# Heavy-chain substitutions in an antibody Fv against a Sulfolobaceae dehydrogenase

The target was a dehydrogenase from Sulfolobaceae, possibly a single domain of it: MSSNLDPVQIAKMPFTERNDAIMHAFNLLLNLDDKSKLEAFKGLLTALGTKAKDEEYINWCDSTLRVLSMYPDDVIKAVLSLRMKAVSELPKELQEKDQKMVTQVLNGLDPSIKEKILKEMKS

The starting Fv, numbered sequentially along each chain: VH: QVQLQQSGPRLVRPSQTLSLTCAISGDSVKSGHSRWSWIRQSPSRGLEWLGRTYYKYVWFNDYAVSVKSRITVNPDTSRNQFTLQLNSVTPEDTALYYCARASVIFDENIIEYFDYWGQGTLVTVSS VL: QSALTQPASVSGSPGQSITISCTGTSSNIGANNNVNWYQQHPDKAPKVLLYEVSKRPSGVSSRFSGSKSGNTASLTISGLQAEDQADYHCSSFVGGKEWVFGGGTKLTVL

Co-folded model of the target and the binder:
């Protein structure tokens, strides 16, 4: 699964196709233990941070937040918490890039989706 | 080494706004691993956590229910500091005020404790 | 009135062990392991002794240990020393958004 997942390739897809690919990946991801999820997040974020254009990184984050918002609140919170842990373990320059990109995504995100995500990001 | 330096007036009249500043060195107010709190201490109530500000892609605030209607905690990234404003003070707000950093460790659970504290500012609210 | 109940004072002689209790509710101490202990000497800011019930930061003596059972957390100080004379505060995290403290315990070393 993780060796076949190319987030940069998915980030280049048109909106609907990208969202469908990410939805499938989430179904697989949620079946992994937390250790495997953490390593998958670190690998995906490293690939995006080193190989994707800023627009592609933004598109990936926009689509993943939209898909994530379709899940129950406790799943949203757990996934966001684990993603933040993964970011904290990346090199500093990649952490700073993720902060910049995700801030841009949140500022432009549909208000109802943004509200749901921010509610579970808190604390 | 992280250091928190407080400043602000020590005497405030009833109904006015109490304003304190906490300057940070050795860390960033925008750090993803740190949360920034105001805590006060009085003989009658002991330690009271008042509120915090922290950054996770956007700024968040949490305030204690007891002061929620009167408190604001704001970051200032350009000066690397954060402030307390407590409106409409009464003599019951007389206390020793501390700023504090909470270290946040992301493990199986979120682990959080106050590892650095400012020197304290005794604020008296009196006519 | 503090959200967490501690005895107002405890005392012990050098070399003895003492325990300070911190009693809350199922909504704070009983709900999670975000239970911390702070030591405060006169005219000083508090200093963390224990976090997550029983974990010690680097530099804190193994003479300090912690536990919890139900809604009560306990700090145990073994091999009591004169330098342990201080105030001790427990804290817990409530409702995902605020910290609450105990009223504090003054430890006197006789």
């Amino acid at each position: 699964m993780s060796s076949n997942l190319d987030p940069v390739q998915i980030a280049k897809m048109p909106f609907t196709e990208r969202n469908d690919a990410i939805m499938h990946a989430f179904n697989l991801l949620l079946n992994l233990d937390d250790k495997s999820k953490l390593e998958a997040f670190k690998g995906l974020l490293t690939a995006l941070g080193t190989k994707a254009k800023d627009e592609e990184y933004i598109n990936w984050c926009d689509s993943t937040l939209r898909v994530l918002s379709m899940y129950p609140d406790d799943v949203i919170k757990a996934v966001l918490s684990l993603r933040m842990k993964a970011v904290s373990e990346l090199p500093k320059e990649l952490q700073e890039k993720d902060q910049k990109m995700v801030t841009q995504v949140l500022n432009g995100l549909d208000p109802s989706i943004k509200e749901k995500i921010l509610k579970e990001m808190k604390s | 080494q992280v250091q928190l330096q407080q400043s602000g007036p020590r005497l405030v009249r009833p109904s006015q706004t109490l304003s304190l500043t906490c300057a940070i060195s050795g860390d960033s107010v925008k750090s993803g691993h740190s949360r920034w709190s105001w805590i006060r201490q009085s003989p009658s109530r002991g330690l009271e956590w008042l509120g915090r500000t922290y950054y996770k892609y956007v700024w968040f605030n949490d305030y204690a229910v007891s002061v929620k209607s009167r408190i604001t905690v704001n970051p200032d990234t350009s000066r690397n500091q954060f402030t307390l404003q407590l409106n409409s003070v009464t003599p019951e707000d007389t206390a020793l005020y501390y700023c504090a950093r909470a270290s946040v460790i992301f493990d199986e659970n979120i682990i959080e404790y106050f590892d650095y504290w400012g020197q304290g500012t005794l604020v008296t609210v009196s006519s | 009135q503090s959200a967490l109940t501690q005895p107002a004072s405890v005392s012990g002689s050098p070399g003895q062990s003492i325990t300070i209790s911190c009693t809350g509710t199922s909504s704070n101490i009983g709900a999670n392991n975000n239970v911390n202990w702070y030591q405060q000497h006169p005219d000083k800011a508090p200093k963390v002794l224990l976090y997550e019930v029983s974990k010690r930061p680097s530099g804190v003596s193994s003479r300090f240990s912690g536990s919890k059972s139900g809604n009560t957390a306990s700090l145990t100080i073994s091999g009591l020393q004169a330098e342990d004379q201080a105030d001790y505060h427990c804290s817990s995290f409530v409702g995902g958004k605020e910290w609450v403290f105990g009223g504090g315990t003054k430890l006197t070393v006789l």

Every structure and binding outcome described here was computed rather than measured.

## Design 1: heavy K56R

Bearing the heavy K56R substitution, the binder was predicted to bind the target less strongly. Heavy Lys56, in CDR-H2, had rested against target Met84 and hydrogen-bonded to the backbone of target Met121. Arginine preserved the charge, so its bulkier tip may have fitted poorly, although the variant could not be placed reliably enough to tell. The start remained the running best.

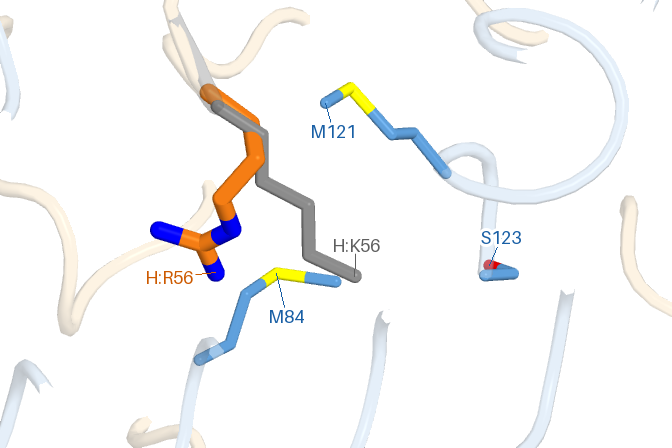
Heavy K56R near target Met84, Met121 and Ser123, with the old side chain gray, the new one orange and target residues blue. These views use one predicted model apiece and draw its polar contacts as dashes; the text goes by what most predictions agree on, which may be fewer bonds.

## Design 2: heavy Y57T

After heavy Y57T, the binder showed a predicted loss in affinity relative to the running best. Heavy Tyr57, in CDR-H2, had packed against target Gln99, Val102 and Met121 and hydrogen-bonded to target Asp98, while its backbone bonded to target Thr103. The variant's binding geometry was uncertain, but threonine was probably too short to replace either the ring or its distant hydroxyl.

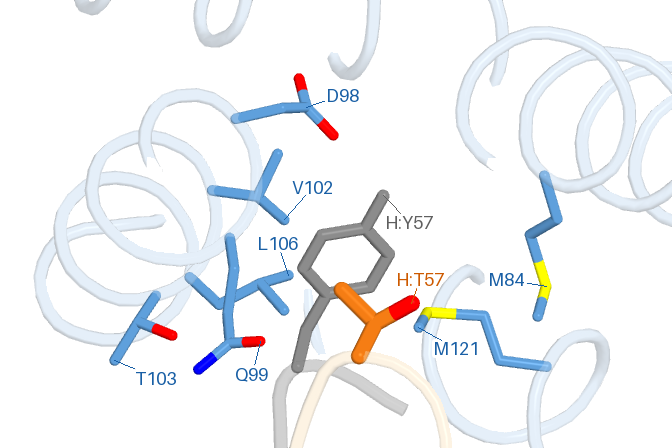
Heavy Y57T among target residues including Asp98, Gln99, Val102, Thr103 and Met121.

## Design 3: heavy F106M

Consider heavy F106M, which left predicted binding about the same. Heavy Phe106, in CDR-H3, had only grazed target Lys85, and methionine merely brushed target Ser81 and Lys85. Neither hydrophobic side chain appeared to engage this surface much, and the running best kept phenylalanine.

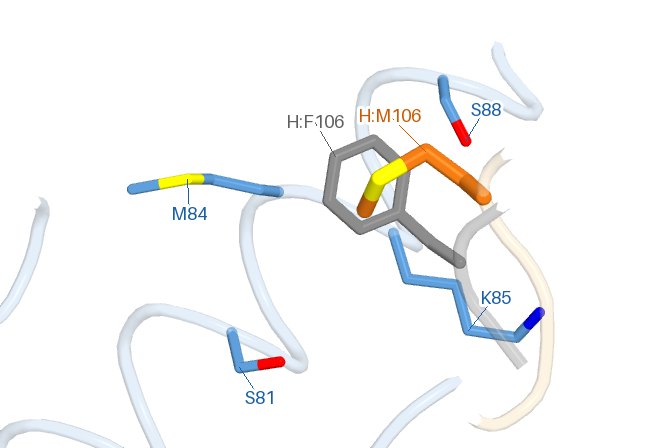
Heavy F106M beside target Ser81, Met84, Lys85 and Ser88.

## Design 4: heavy F106Y

Bearing heavy F106Y, the binder was predicted to bind far more strongly. Where phenylalanine had skimmed target Lys85, tyrosine settled against target Met84 and Ser88. A ring with a polar tip plausibly suited this partly nonpolar, partly polar stretch of helix, although no hydrogen bond from the hydroxyl was seen.

Elsewhere, heavy Lys56 gained packing against target Met121, and heavy Glu108 came near target Asp34, a potentially repulsive pairing. This design became the running best.

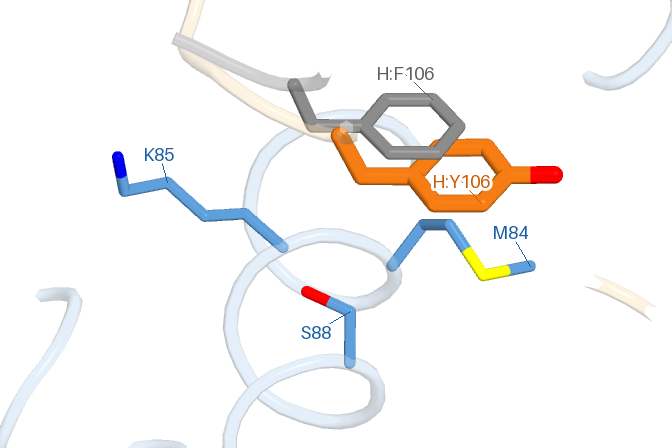
Heavy F106Y beside target Met84, Lys85 and Ser88.

## Design 5: heavy K56L

After heavy K56L, computed affinity fell below that of the running best. Leucine still lay against target Met84 and Met121, but could not supply lysine's hydrogen bond to the latter's backbone. Heavy Tyr54 also lost its bond to the backbone of target Ser123, and heavy Tyr57 its packing against target Met84. Together with the arginine result, this suggested that the site preferred lysine's particular combination of a slender chain and a compact hydrogen-bond donor.

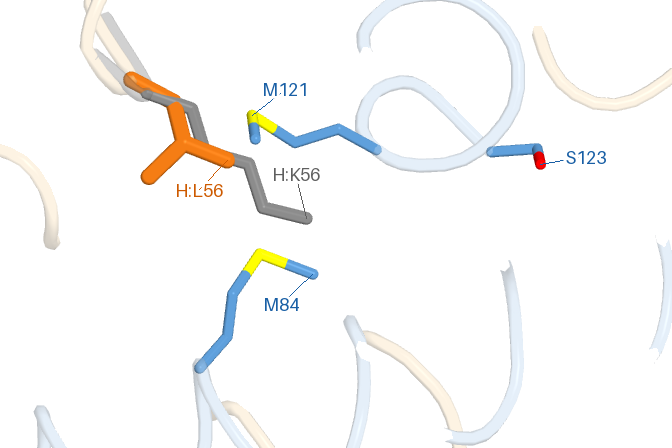
Heavy K56L near target Met84, Met121 and Ser123.

## Design 6: heavy Y57M

Consider heavy Y57M, which greatly worsened predicted binding. In the running best, heavy Tyr57 hydrogen-bonded to target Arg83 and Asp98 and nestled among target Met84, Asp98, Gln99, Val102 and Met121. No dependable model of the variant complex emerged. Methionine offered hydrophobic bulk, but presumably could not stand in for a rigid ring with a hydrogen-bonding tip.

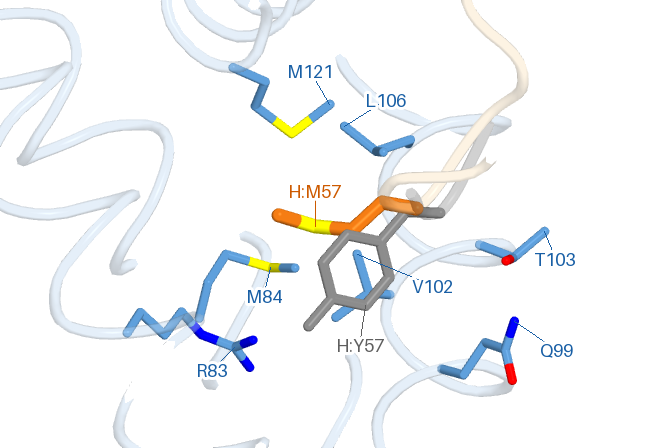
Heavy Y57M among target residues including Arg83, Met84, Gln99, Val102 and Met121.

## Design 7: heavy H33A

Bearing heavy H33A, the binder was expected to bind less strongly. Heavy His33, in CDR-H1, had made only glancing contact with target Ser88 and Gln95, and alanine made no consistent contact. Such light touches did not clearly explain the loss, though histidine may also have supported the loop's shape.

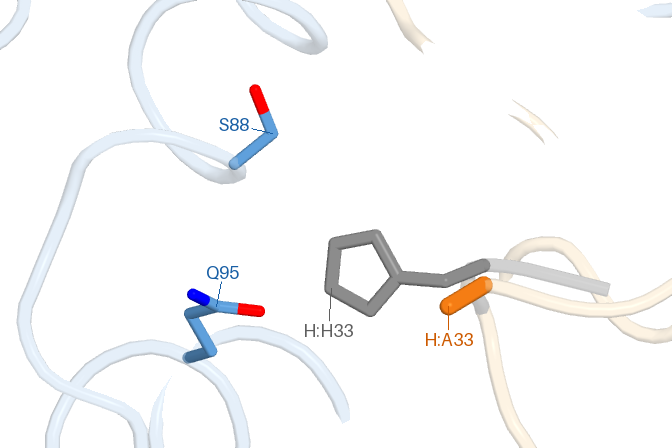
Heavy H33A near target Ser88 and Gln95.

## Design 8: heavy Y57V

After heavy Y57V, the binder showed a large predicted loss in affinity, and its position on the target was unresolved. Valine, short and branched, probably could neither cover the surface beneath the tyrosine ring nor reach target Arg83 and Asp98. Like threonine and methionine, it was not carried forward.

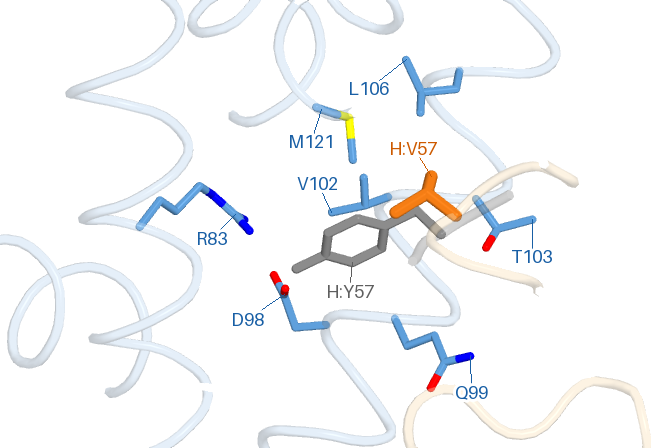
Heavy Y57V among target residues including Arg83, Asp98, Gln99, Val102 and Met121.

## Design 9: heavy Y55F

Consider heavy Y55F, which improved modelled binding. Heavy Tyr55, in CDR-H2, had leaned on target Gln99 and hydrogen-bonded to target Thr103. Phenylalanine kept the packing and gave up the bond, so the contacts alone did not account for the gain. One possibility was that the bond had not repaid the cost of stripping water from the hydroxyl. The running best now carried heavy Y55F + F106Y.

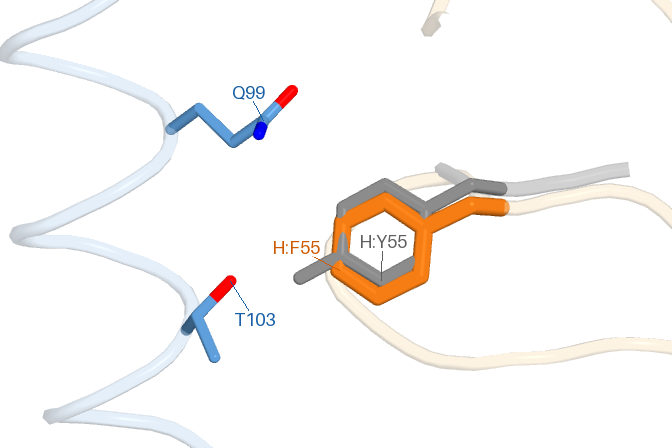
Heavy Y55F beside target Gln99 and Thr103.

## Design 10: heavy Y106E

Bearing heavy Y106E, the binder was predicted to bind much less strongly. Heavy Tyr106 had rested on target Met84, whereas the glutamate variant gave no trustworthy arrangement. Although target Lys85 lay nearby, a negative charge apparently could not compensate for removing the ring.

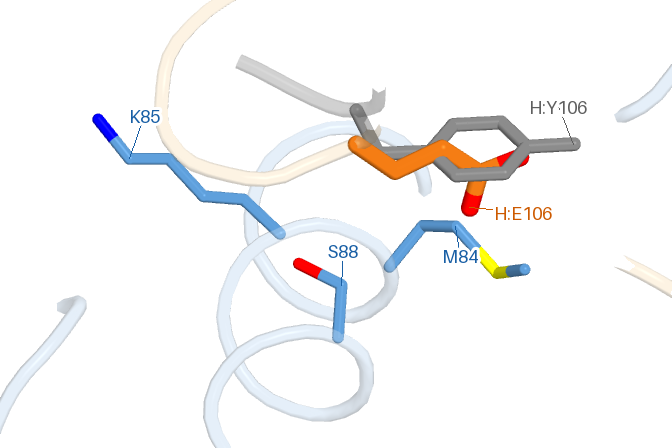
Heavy Y106E, laid onto the earlier design's pose, beside target Met84, Lys85 and Ser88.

## Design 11: heavy Y106F

After heavy Y106F, computed affinity dropped far below that of the running best. The restored phenylalanine lost tyrosine's packing against target Met84 and only skirted target Lys85 and Ser88. Heavy Lys56 also stopped packing against target Met121. This reversal mirrored Design 4 and supported the inference that the hydroxyl helped seat the ring. Tyrosine stayed.

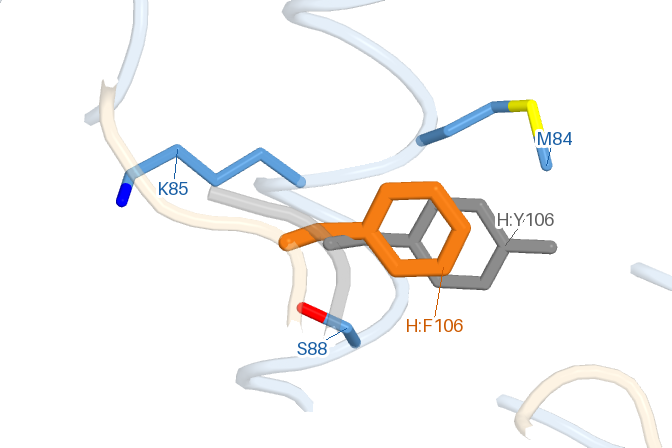
Heavy Y106F beside target Met84, Lys85 and Ser88.

## Design 12: heavy V58I

Consider heavy V58I, which worsened predicted binding. Heavy Val58, in CDR-H2, had fitted against target Leu106 and Leu118, while isoleucine retained only the latter contact. The larger side chain thus lost a partner, suggesting that shape mattered more here than added hydrophobicity.

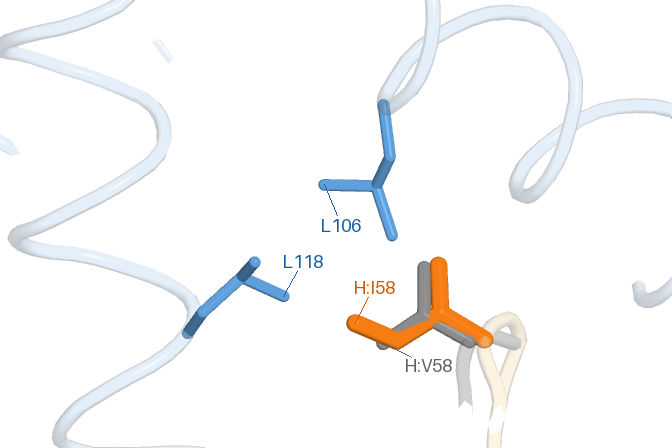
Heavy V58I near target Leu106 and Leu118.

## Design 13: heavy R35E

Bearing heavy R35E, the binder was expected to bind far less strongly. Heavy Arg35, in CDR-H1, had scarcely reached target Ser123, whereas glutamate hydrogen-bonded to it. Heavy Tyr54 gained packing against that serine, as did heavy His33 against target Ser88. Meanwhile, the hydrogen bond from heavy Lys56 moved from the backbone of target Met121 to target Ser123.

The added contacts did not explain the loss. The charge reversal may have drawn heavy Lys56 away from a more valuable interaction.

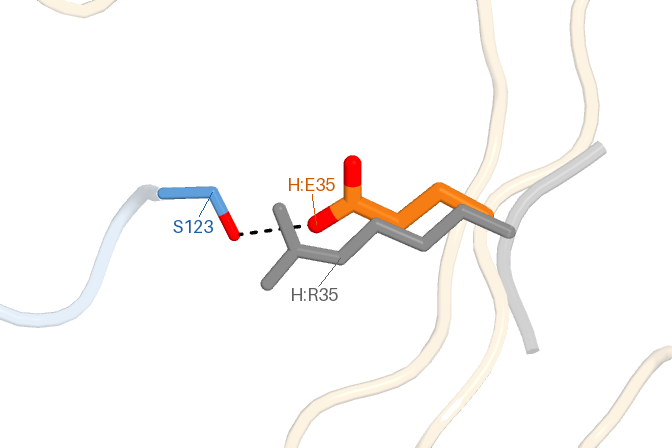
Heavy R35E beside target Ser123.

## Design 14: heavy G32I

After heavy G32I, the binder showed a predicted gain in affinity over the running best. Heavy Gly32, in CDR-H1, had made no lasting contact, but isoleucine reached target Met84 and Gln99, probably filling space that glycine had left empty.

Around it, heavy His33 gained packing against target Ser88, heavy Tyr106 against target Lys85, and the backbone of heavy Tyr57 formed a hydrogen bond to target Gln99. Heavy Phe55 lost its packing against that glutamine. This design became the running best.

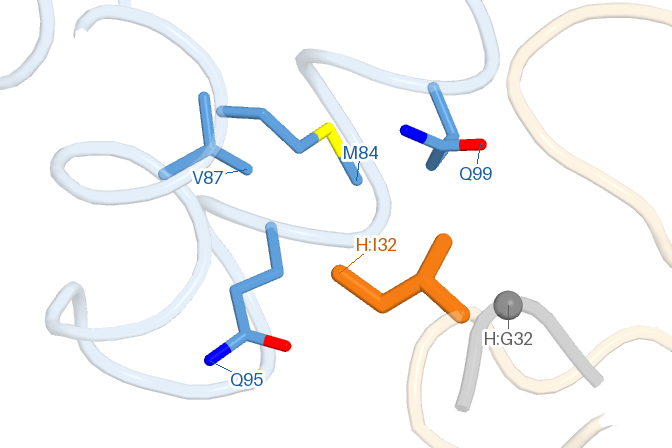
Heavy G32I near target Met84, Val87, Gln95 and Gln99.

## Design 15: heavy R35E with heavy Ile32 in place

Consider heavy R35E in this new background, where it worsened computed binding. Heavy Arg35 had by now hydrogen-bonded to the backbone of target Ser123, and glutamate also bonded to that residue. Packing appeared between heavy Tyr54 and target Ser123 and between heavy Phe55 and target Gln99, while heavy Ile32 exchanged target Met84 for target Ser88.

Heavy Lys56 lost both its packing and its hydrogen bond with target Met121. That bond disappeared in both backgrounds, making it a plausible, though unproven, link between the two losses.

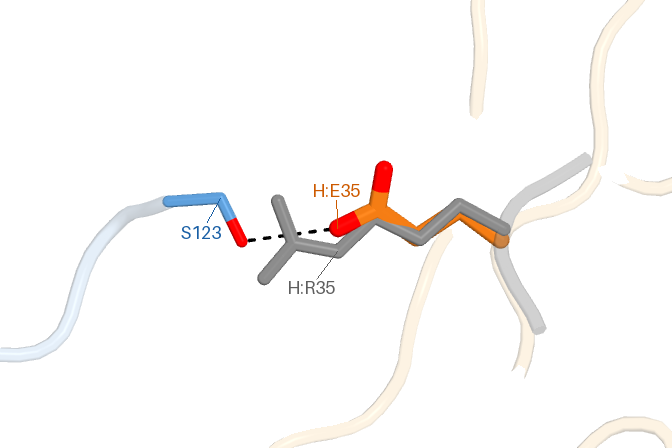
Heavy R35E near target Ser123.

## The final design

The overall best was Design 14, carrying heavy G32I + Y55F + F106Y, and it was predicted to bind far more strongly than the start.

Its sequence: VH: QVQLQQSGPRLVRPSQTLSLTCAISGDSVKSIHSRWSWIRQSPSRGLEWLGRTYFKYVWFNDYAVSVKSRITVNPDTSRNQFTLQLNSVTPEDTALYYCARASVIYDENIIEYFDYWGQGTLVTVSS VL: QSALTQPASVSGSPGQSITISCTGTSSNIGANNNVNWYQQHPDKAPKVLLYEVSKRPSGVSSRFSGSKSGNTASLTISGLQAEDQADYHCSSFVGGKEWVFGGGTKLTVL

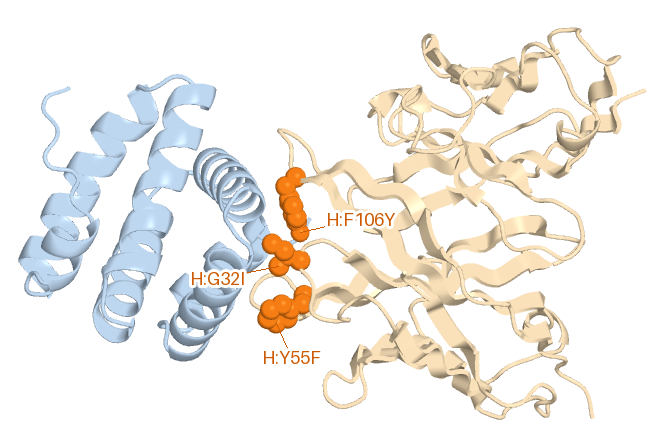
The whole final complex, with the target pale blue, the binder pale orange and the side chains that differ from the start as orange spheres.

## What the predictions favored for this target

The confidently modelled final interface rested on the heavy chain, especially CDR-H2. The predictions favored tyrosine at heavy 57, spanning target Met84, Gln99, Val102 and Met121 while bonding to target Arg83 and Asp98. Beside it, they favored lysine at heavy 56 for the backbone of target Met121, and compact valine at heavy 58 against target Leu118.

Around that core, the preferred residues were hydrophobic isoleucine at heavy 32, histidine at heavy 33 and arginine at heavy 35. The value of a ring hydroxyl depended on its surroundings: tyrosine was strongly favored at heavy 106, against target Met84, Lys85 and Ser88, but phenylalanine at heavy 55.

Heavy Tyr54, Phe60, Asn61 and Ile110 also engaged the end of the target chain, and salt bridges joined heavy Asp62 to target Lys122 and heavy Asp107 to target Lys85. These positions were never varied, so their preferences remained unknown.

The predictions argued against replacing the tyrosines at heavy 57 and 106, putting arginine or leucine at heavy 56, enlarging heavy Val58, trimming heavy His33, or reversing the charge at heavy 35.